User: The target is a 4Fe-4S ferredoxin-type domain-containing protein, or possibly one domain of it: MRVDGTFIGVQVDDAAAQDGAIAAKLTEVCPVDIFADAGGTVQVVEGNVDECVLCRLCMDATPAGTVTILKLYDDEATLA

The starting binder is a nanobody, numbered sequentially along its chain: QVQLVESGGGLVQAGGSLRLSCAASGFTSIIHNMAWYRQAPGKEREWVAAILVSRGRPRYADSVKGRFTISRDNAKNTVYLQMNSLKPEDTAVYYCNVNAGYDRLHPEYYWGQGTQVTVSA

Predicted starting complex, target first:
């Protein structure tokens, strides 16, 4: 799944988005509430996406490839 | 120059407590987030706790929730990790991490050199 703001794109692996453990973890870890747990699935809250501070917590707290953060202002370069 | 200095590591028996400190100095930009990570021998570095500087909002990994408390001294750019009820599996090098920048869209990431925590059975 992918949800874009003006400056930031958020991509979550489709299989991981259906994992209730991933949904709970992403909801806890994001300090600006980009993620929510929608009945055991990942919801990306579109209105919060551009509040991202590029802290890497969502990427670091989940398995590699679960979350990709895209810098839309930089030709969609991924946050490394 | 930017420096992150961890302290407070050591050897402790299971059930004991330690308090880690990370002092951040030399930043000319805004610190956005401060975090603790750890790496045990033979394992990948893992996130432990974080605090959003603008709101003082703490977050914890499930493995430490209820046992560890992150806090920040707003006046000193220092973050603390109070570690209670320590277990042998908490044995690791603990690293301080900071993301900072002149704006939130262009952060740089800084790491301390780490402090050893060893929890004996």
């Amino acid at each position: 799944m992918r949800v874009d703001g003006t400056f930031i794109g958020v991509q979550v692996d489709d299989a991981a988005a259906q994992d209730g453990a991933i949904a709970a973890k992403l909801t806890e870890v994001c300090p600006v509430d980009i993620f929510a747990d929608a009945g055991g699935t990942v919801q990306v809250v579109e209105g919060n996406v551009d509040e991202c501070v590029l802290c890497r917590l969502c990427m670091d707290a989940t398995p590699a490839g679960t979350v990709t953060i895209l810098k839309l202002y930089d030709d969609e370069a991924t946050l490394a | 120059q930017v420096q992150l200095v961890e302290s407070g590591g050591g050897l402790v028996q299971a059930g004991g407590s330690l308090r880690l400190s990370c002092a951040a100095s030399g930043f000319t930009s805004i610190i956005h987030n401060m975090a603790w990570y750890r790496q045990a021998p033979g394992k990948e570095r893992e996130w432990v706790a974080a605090i959003l500087v603008s709101r003082g909002r703490p977050r914890y990994a499930d493995s430490v929730k209820g046992r560890f408390t992150i806090s920040r001294d707003n006046a000193k750019n220092t973050v603390y990790l109070q570690m209670n009820s320590l277990k042998p599996e908490d044995t690791a090098v603990y690293y301080c991490n900071v993301n900072a920048g002149y704006d939130r869209l262009h952060p740089e990431y800084y790491w301390g050199q780490g402090t050893q925590v060893t929890v004996s059975a």

How does it sit?

Expert: All structures and outcomes here come from prediction, and none has been checked by experiment. The nanobody uses its three CDR loops and its framework. Framework W47 lies against target V29, L57 and A61, Y37 hydrogen-bonds to target D60, and D62 and K65 form salt bridges with target K25 and E28. CDR1 touches target C55, CDR2 covers the target's E28 to D33 stretch, and CDR3 runs along target D50 to R56, with its L105 reaching target F7, I8 and Y73.

User: Does N33→V/N99→V, in CDR1 and CDR3, reduce the predicted affinity?

Expert: No, it raises it, and this candidate becomes the incumbent. Binder position 33 keeps touching target C55, while position 99 trades a hydrogen bond to the target V53 backbone for contact with C55 too. Binder R104 loses its bond to target C52. Nonpolar cover probably suits this patch, though neither swap can be credited alone.

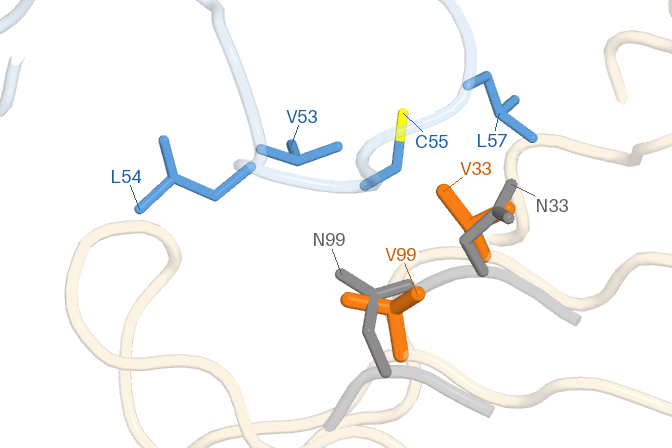
N33→V/N99→V near target V53, L54, C55 and L57, with old side chains gray, new ones orange and target residues blue. Throughout, dashed lines are the polar contacts of just the one model drawn; the text counts only contacts that most of the models share.

User: Categorise R104→K in CDR3: expected to enhance affinity, reduce it or be neutral?

Expert: About neutral in the prediction, so the incumbent stays. Like arginine, lysine hydrogen-bonds to the target D50 backbone and rests against target V53. Either long, positive side chain seems to serve.

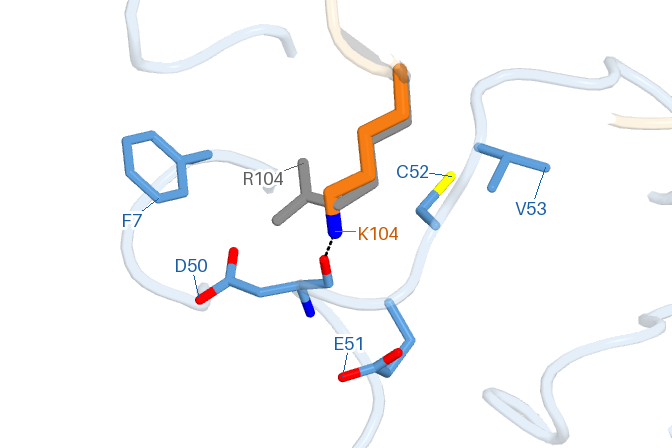
R104→K beside target D50, E51, C52 and V53.

User: Is the target predicted to be bound less tightly after R59→P in CDR2?

Expert: No, far more tightly, making this the incumbent. Arginine bonded to the backbone of target E28 and C30 and paired with target D33; proline simply sits against target E28 and V29. Binder R57 loses its polar links, but binder H32, V33 and W47 gain contact with target V53, L57 and D60, respectively. Binder R55 now holds the target loop around C30. The compact, rigid ring may let the whole face settle better.

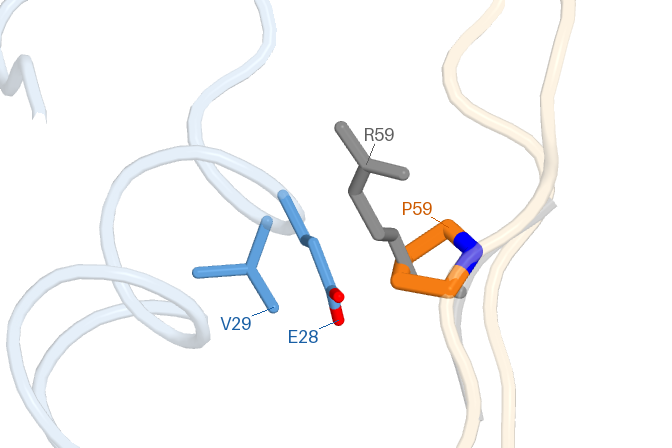
R59→P by target E28 and V29, with the old binder laid onto the new pose.

User: Does R55→L in CDR2 make it a weaker binder in the model?

Expert: Yes, predicted binding is weaker. Arginine hydrogen-bonds to the backbone of target T27 and C30, leans on P31 and forms a salt bridge with target D33. Leucine only grazes C30 and P31. This site apparently wants a long, positive hydrogen-bond donor.

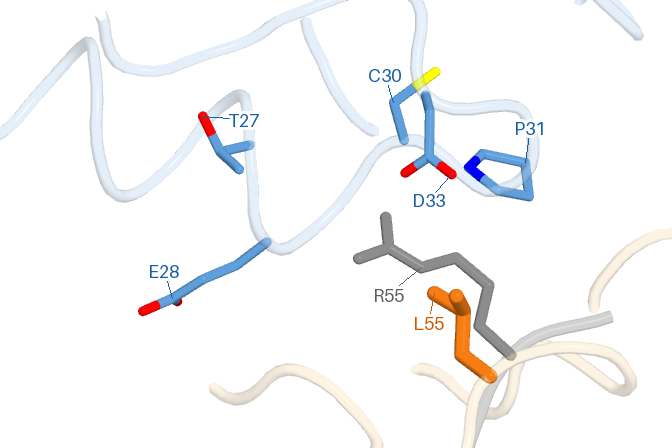
R55→L near target T27, C30, P31 and D33.

User: Does H32→L in CDR1 lower the computed affinity?

Expert: Yes, sharply. Histidine rests against target V53, which leucine hardly reaches, and neighbouring binder V33 loses target C55. The ring's shape may matter more than added hydrophobicity.

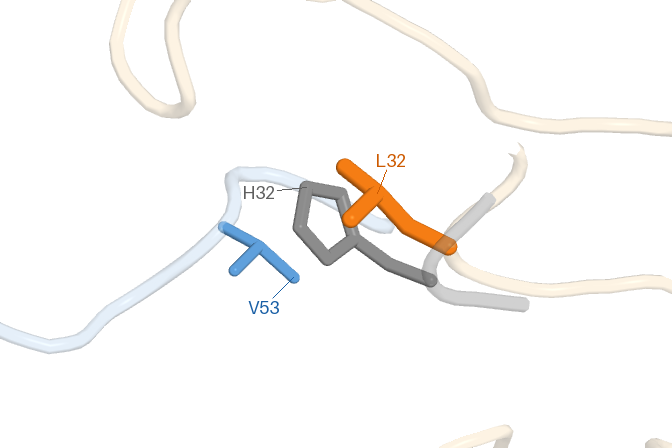
H32→L beside target V53.

User: How would you categorise Y109→A in CDR3?

Expert: Strongly affinity-reducing, by prediction. Tyrosine hydrogen-bonds to the target L54 backbone and lies against target R56, whereas alanine has no lasting contact. Binder L105 also loses target I8, and a new salt bridge from binder R104 to target E51 does not compensate. The tyrosine probably helps anchor CDR3.

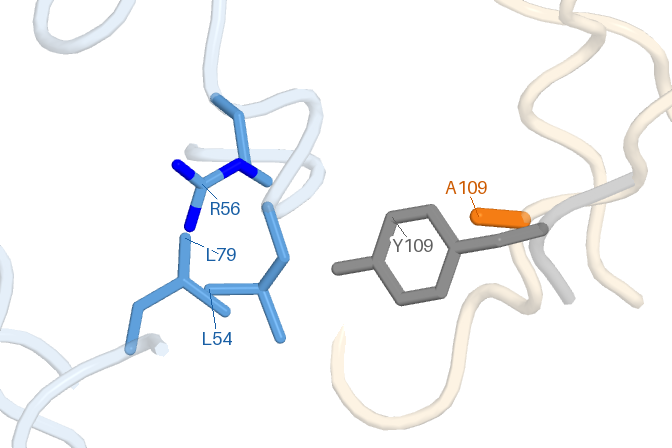
Y109→A near target L54, R56 and L79.

User: Should we expect looser binding after R55→N/P59→G in CDR2?

Expert: Yes, the model has it looser. Asparagine keeps none of the arginine's contacts, and glycine only brushes target E28. Binder R57 takes up the salt bridge to target D33, but binder V33, W47 and L52 each lose contact. Either swap could contribute.

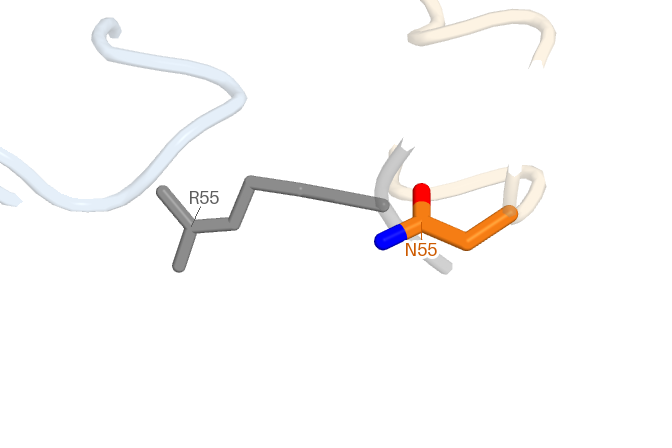
R55→N with the old binder laid onto the new pose and no target residue close enough to draw.

User: Does G56→D/Y102→D, in CDR2 and CDR3, make a weaker predicted binder?

Expert: No, a stronger one, which becomes the incumbent. Neither position touches the target steadily before or after, and binder Y109 even loses contact with target R56. The contacts do not explain the gain or show which swap is responsible.

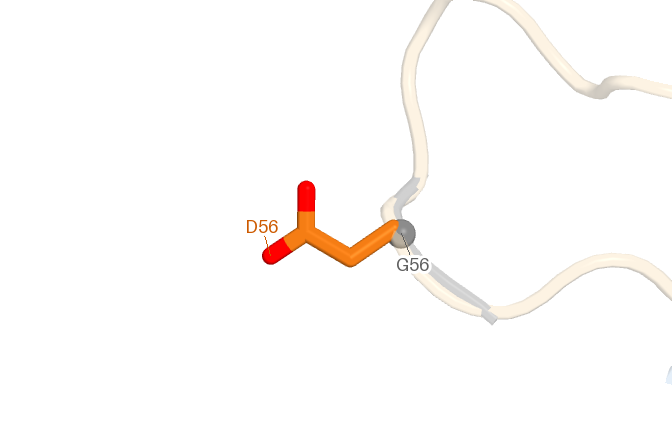
G56→D, with no target residue close enough to draw.

User: Does V99→E in CDR3 reduce the modelled affinity?

Expert: Yes, greatly. Valine covers target C55; with glutamate, the binder adopts a different pose and this residue meets target F7 instead. A negative charge is probably hard to bury in the original nonpolar patch.

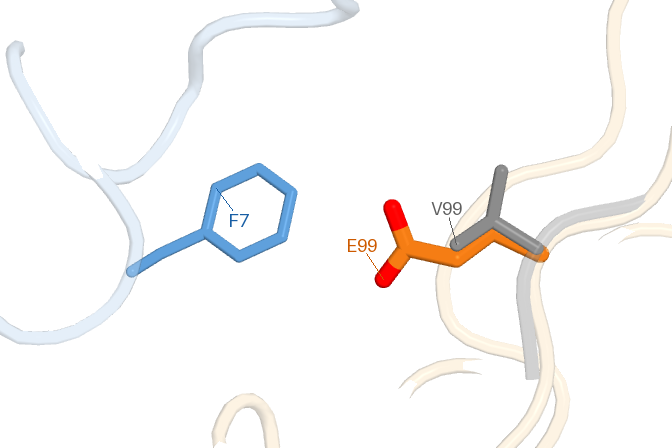
V99→E by target F7, with the old binder laid onto the new pose.

User: Which category fits R55→G/P59→G in CDR2?

Expert: Affinity-reducing, and by a wide predicted margin. The arginine's hold on the target loop disappears, as does most of the proline's contact with target E28 and V29. Binder R57 steps in at target C30 and D33, but that is not enough. Two glycines may also leave CDR2 too flexible.

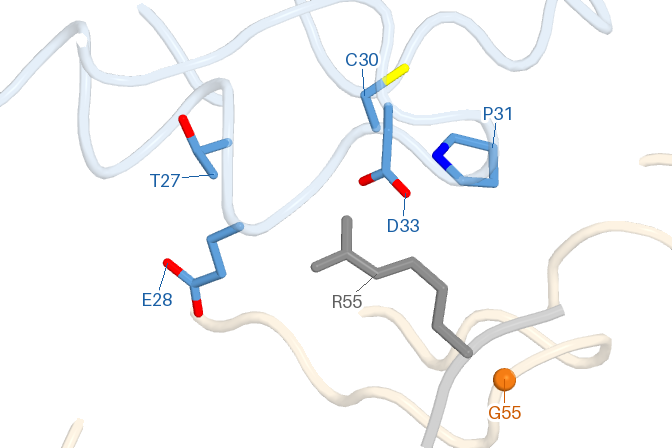
R55→G near target T27, C30, P31 and D33.

User: Will the target be held less tightly in the model after S54→Y/P59→K in CDR2?

Expert: Yes, far less tightly in the prediction. Tyrosine gives up serine's hydrogen bond to the target P31 backbone and just skims target V32. Lysine touches P31 rather than target E28 and V29. The contacts that binder H32, V33 and W47 gained with the proline vanish, which points toward position 59 without isolating it.

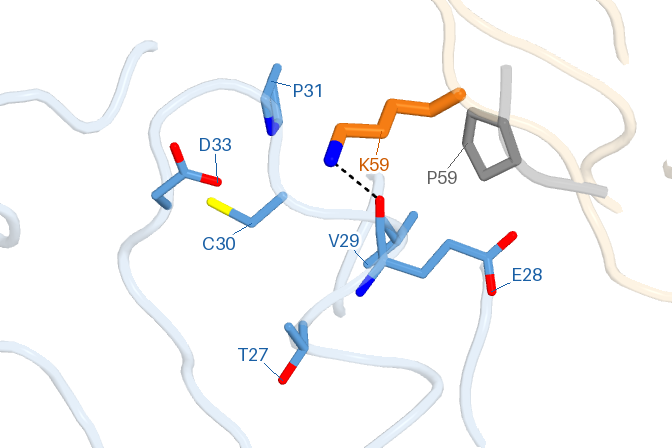
P59→K alongside target E28, V29, P31 and D33.

User: Is R104→Y in CDR3 expected to weaken the binder?

Expert: Yes, it is predicted to be weaker. Tyrosine still touches target V53 but loses target E51 and the hydrogen bond to the target D50 backbone. Since lysine kept that bond and was tolerated, a flexible, positive donor seems to suit this acidic stretch.

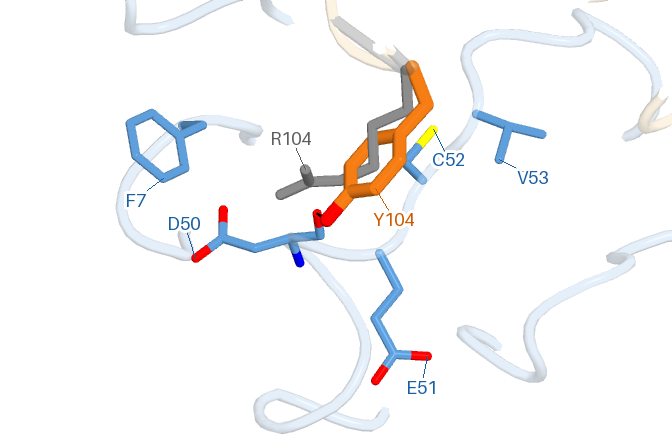
R104→Y beside target D50, E51, C52 and V53.

User: Does S54→N in CDR2 reduce the predicted affinity?

Expert: No, it leaves it about as is, and the incumbent stays. Serine's hydrogen bond to the target P31 backbone goes, as does binder R55's contact with P31. Both appear dispensable here.

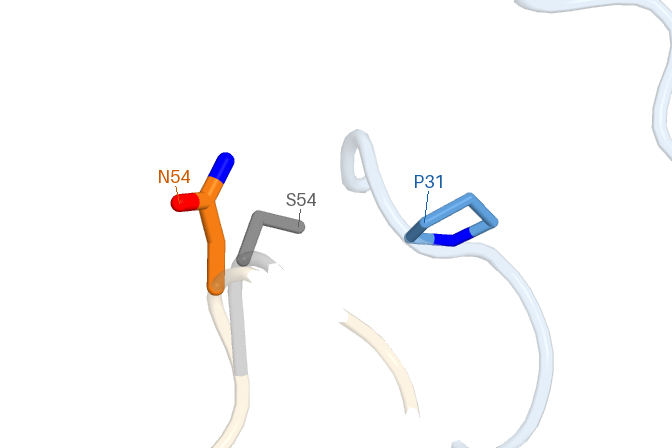
S54→N near target P31.

User: Categorise L52→Y/R104→P, in CDR2 and CDR3.

Expert: Heavily affinity-reducing, as computed. Leucine lies against target V29 and P31; tyrosine keeps P31, bonds to the V29 backbone and reaches target L57, while binder V33 loses L57. Proline retains target V53 but cannot donate the arginine's bond to target D50. Crowding and that lost bond may both count.

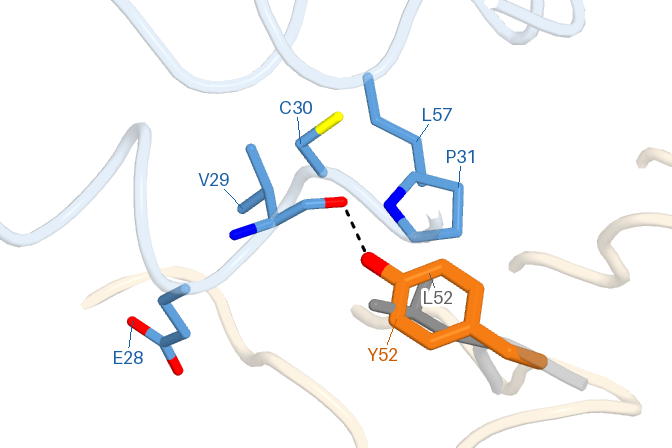
L52→Y among target V29, C30, P31 and L57.

User: Is binding expected to be less tight after P107→G/Y109→S in CDR3?

Expert: Yes, less tight in the prediction. Both original residues engage target L54, proline by resting on it and tyrosine by bonding to its backbone. Glycine makes only glancing contact, and serine nothing steady. Binder R104 also exchanges its bond to target D50 for a salt bridge with E51. The contacts do not show why this costs less than Y109→A did.

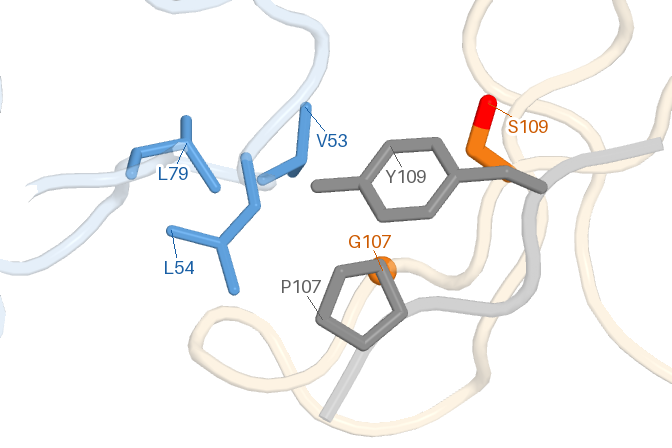
P107→G/Y109→S near target V53, L54 and L79.

User: Does L52→Y/R55→Y in CDR2 give a weaker modelled binder?

Expert: Yes, predicted to be weaker. Binder Y52 again bonds to the target V29 backbone and reaches target L57 as binder V33 loses it. Binder Y55 only skims target E28, giving up the arginine's hydrogen bonds and salt bridge. That loss could account for the drop, so the effect of Y52 itself remains uncertain.

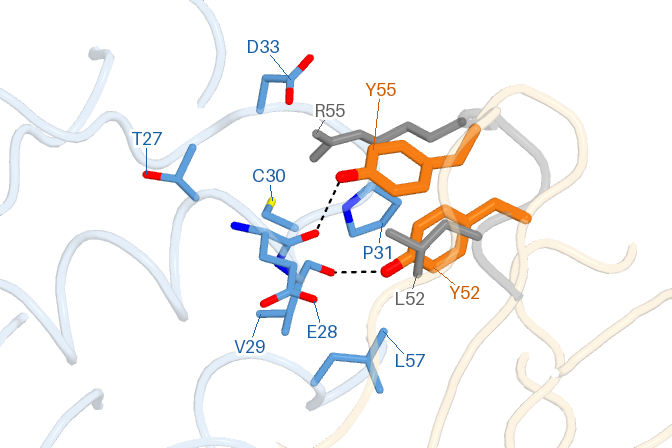
L52→Y/R55→Y near target T27, E28, V29, P31, D33 and L57.

User: Does S54→F in CDR2 lower the computed affinity?

Expert: No, it is essentially unchanged, so the incumbent stays. Phenylalanine drops the hydrogen bond to target P31 and finds no stable contact. Tolerance of this ring suggests that lysine was the main problem in S54→Y/P59→K.

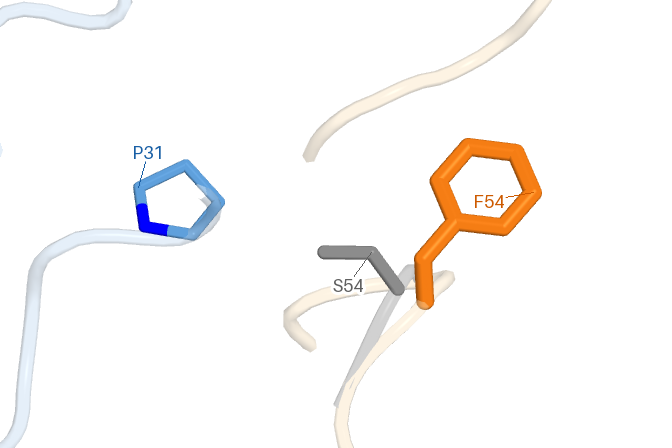
S54→F near target P31.

User: Which design comes out best overall?

Expert: The one carrying N33→V/G56→D/R59→P/N99→V/Y102→D, with a confidently modelled interface and far better predicted binding than the start: QVQLVESGGGLVQAGGSLRLSCAASGFTSIIHVMAWYRQAPGKEREWVAAILVSRDRPPYADSVKGRFTISRDNAKNTVYLQMNSLKPEDTAVYYCNVVAGDDRLHPEYYWGQGTQVTVSA

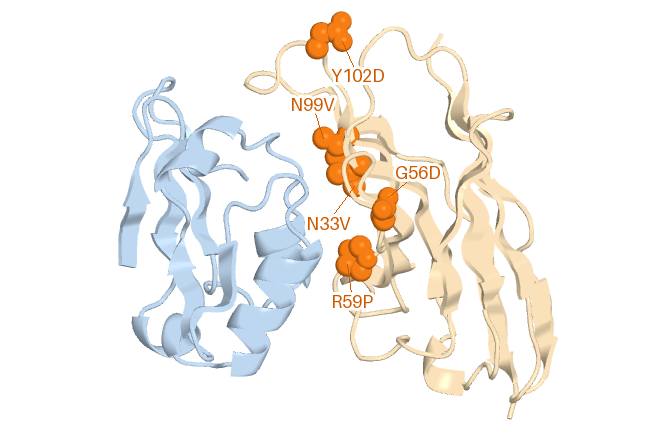
The whole final complex, with the target pale blue, the binder pale orange and side chains that differ from the start as orange spheres.

User: What does this target want from a binder?

Expert: The predictions favor a snug nonpolar centre with polar anchors around it. That means valines at binder positions 33 and 99 over target C55, histidine at 32 against target V53, and proline at 59 against target E28 and V29. The anchors are arginine at 55 for target D33 and the nearby backbone, arginine or lysine at 104 for the target D50 backbone, and tyrosine at 109 for the target L54 backbone. Binder Y37, W47 and L105 also line the interface, though no candidate tests them. Position 54 is permissive, and the aspartates at 56 and 102 help as a pair for unclear reasons.

The predictions argue against a negative charge at 99, leucine at 32, uncharged replacements at 55 or 104, and trimming the ring from 109. Candidates that replace the proline at 59 or enlarge 52 also fare worse, though always alongside another swap.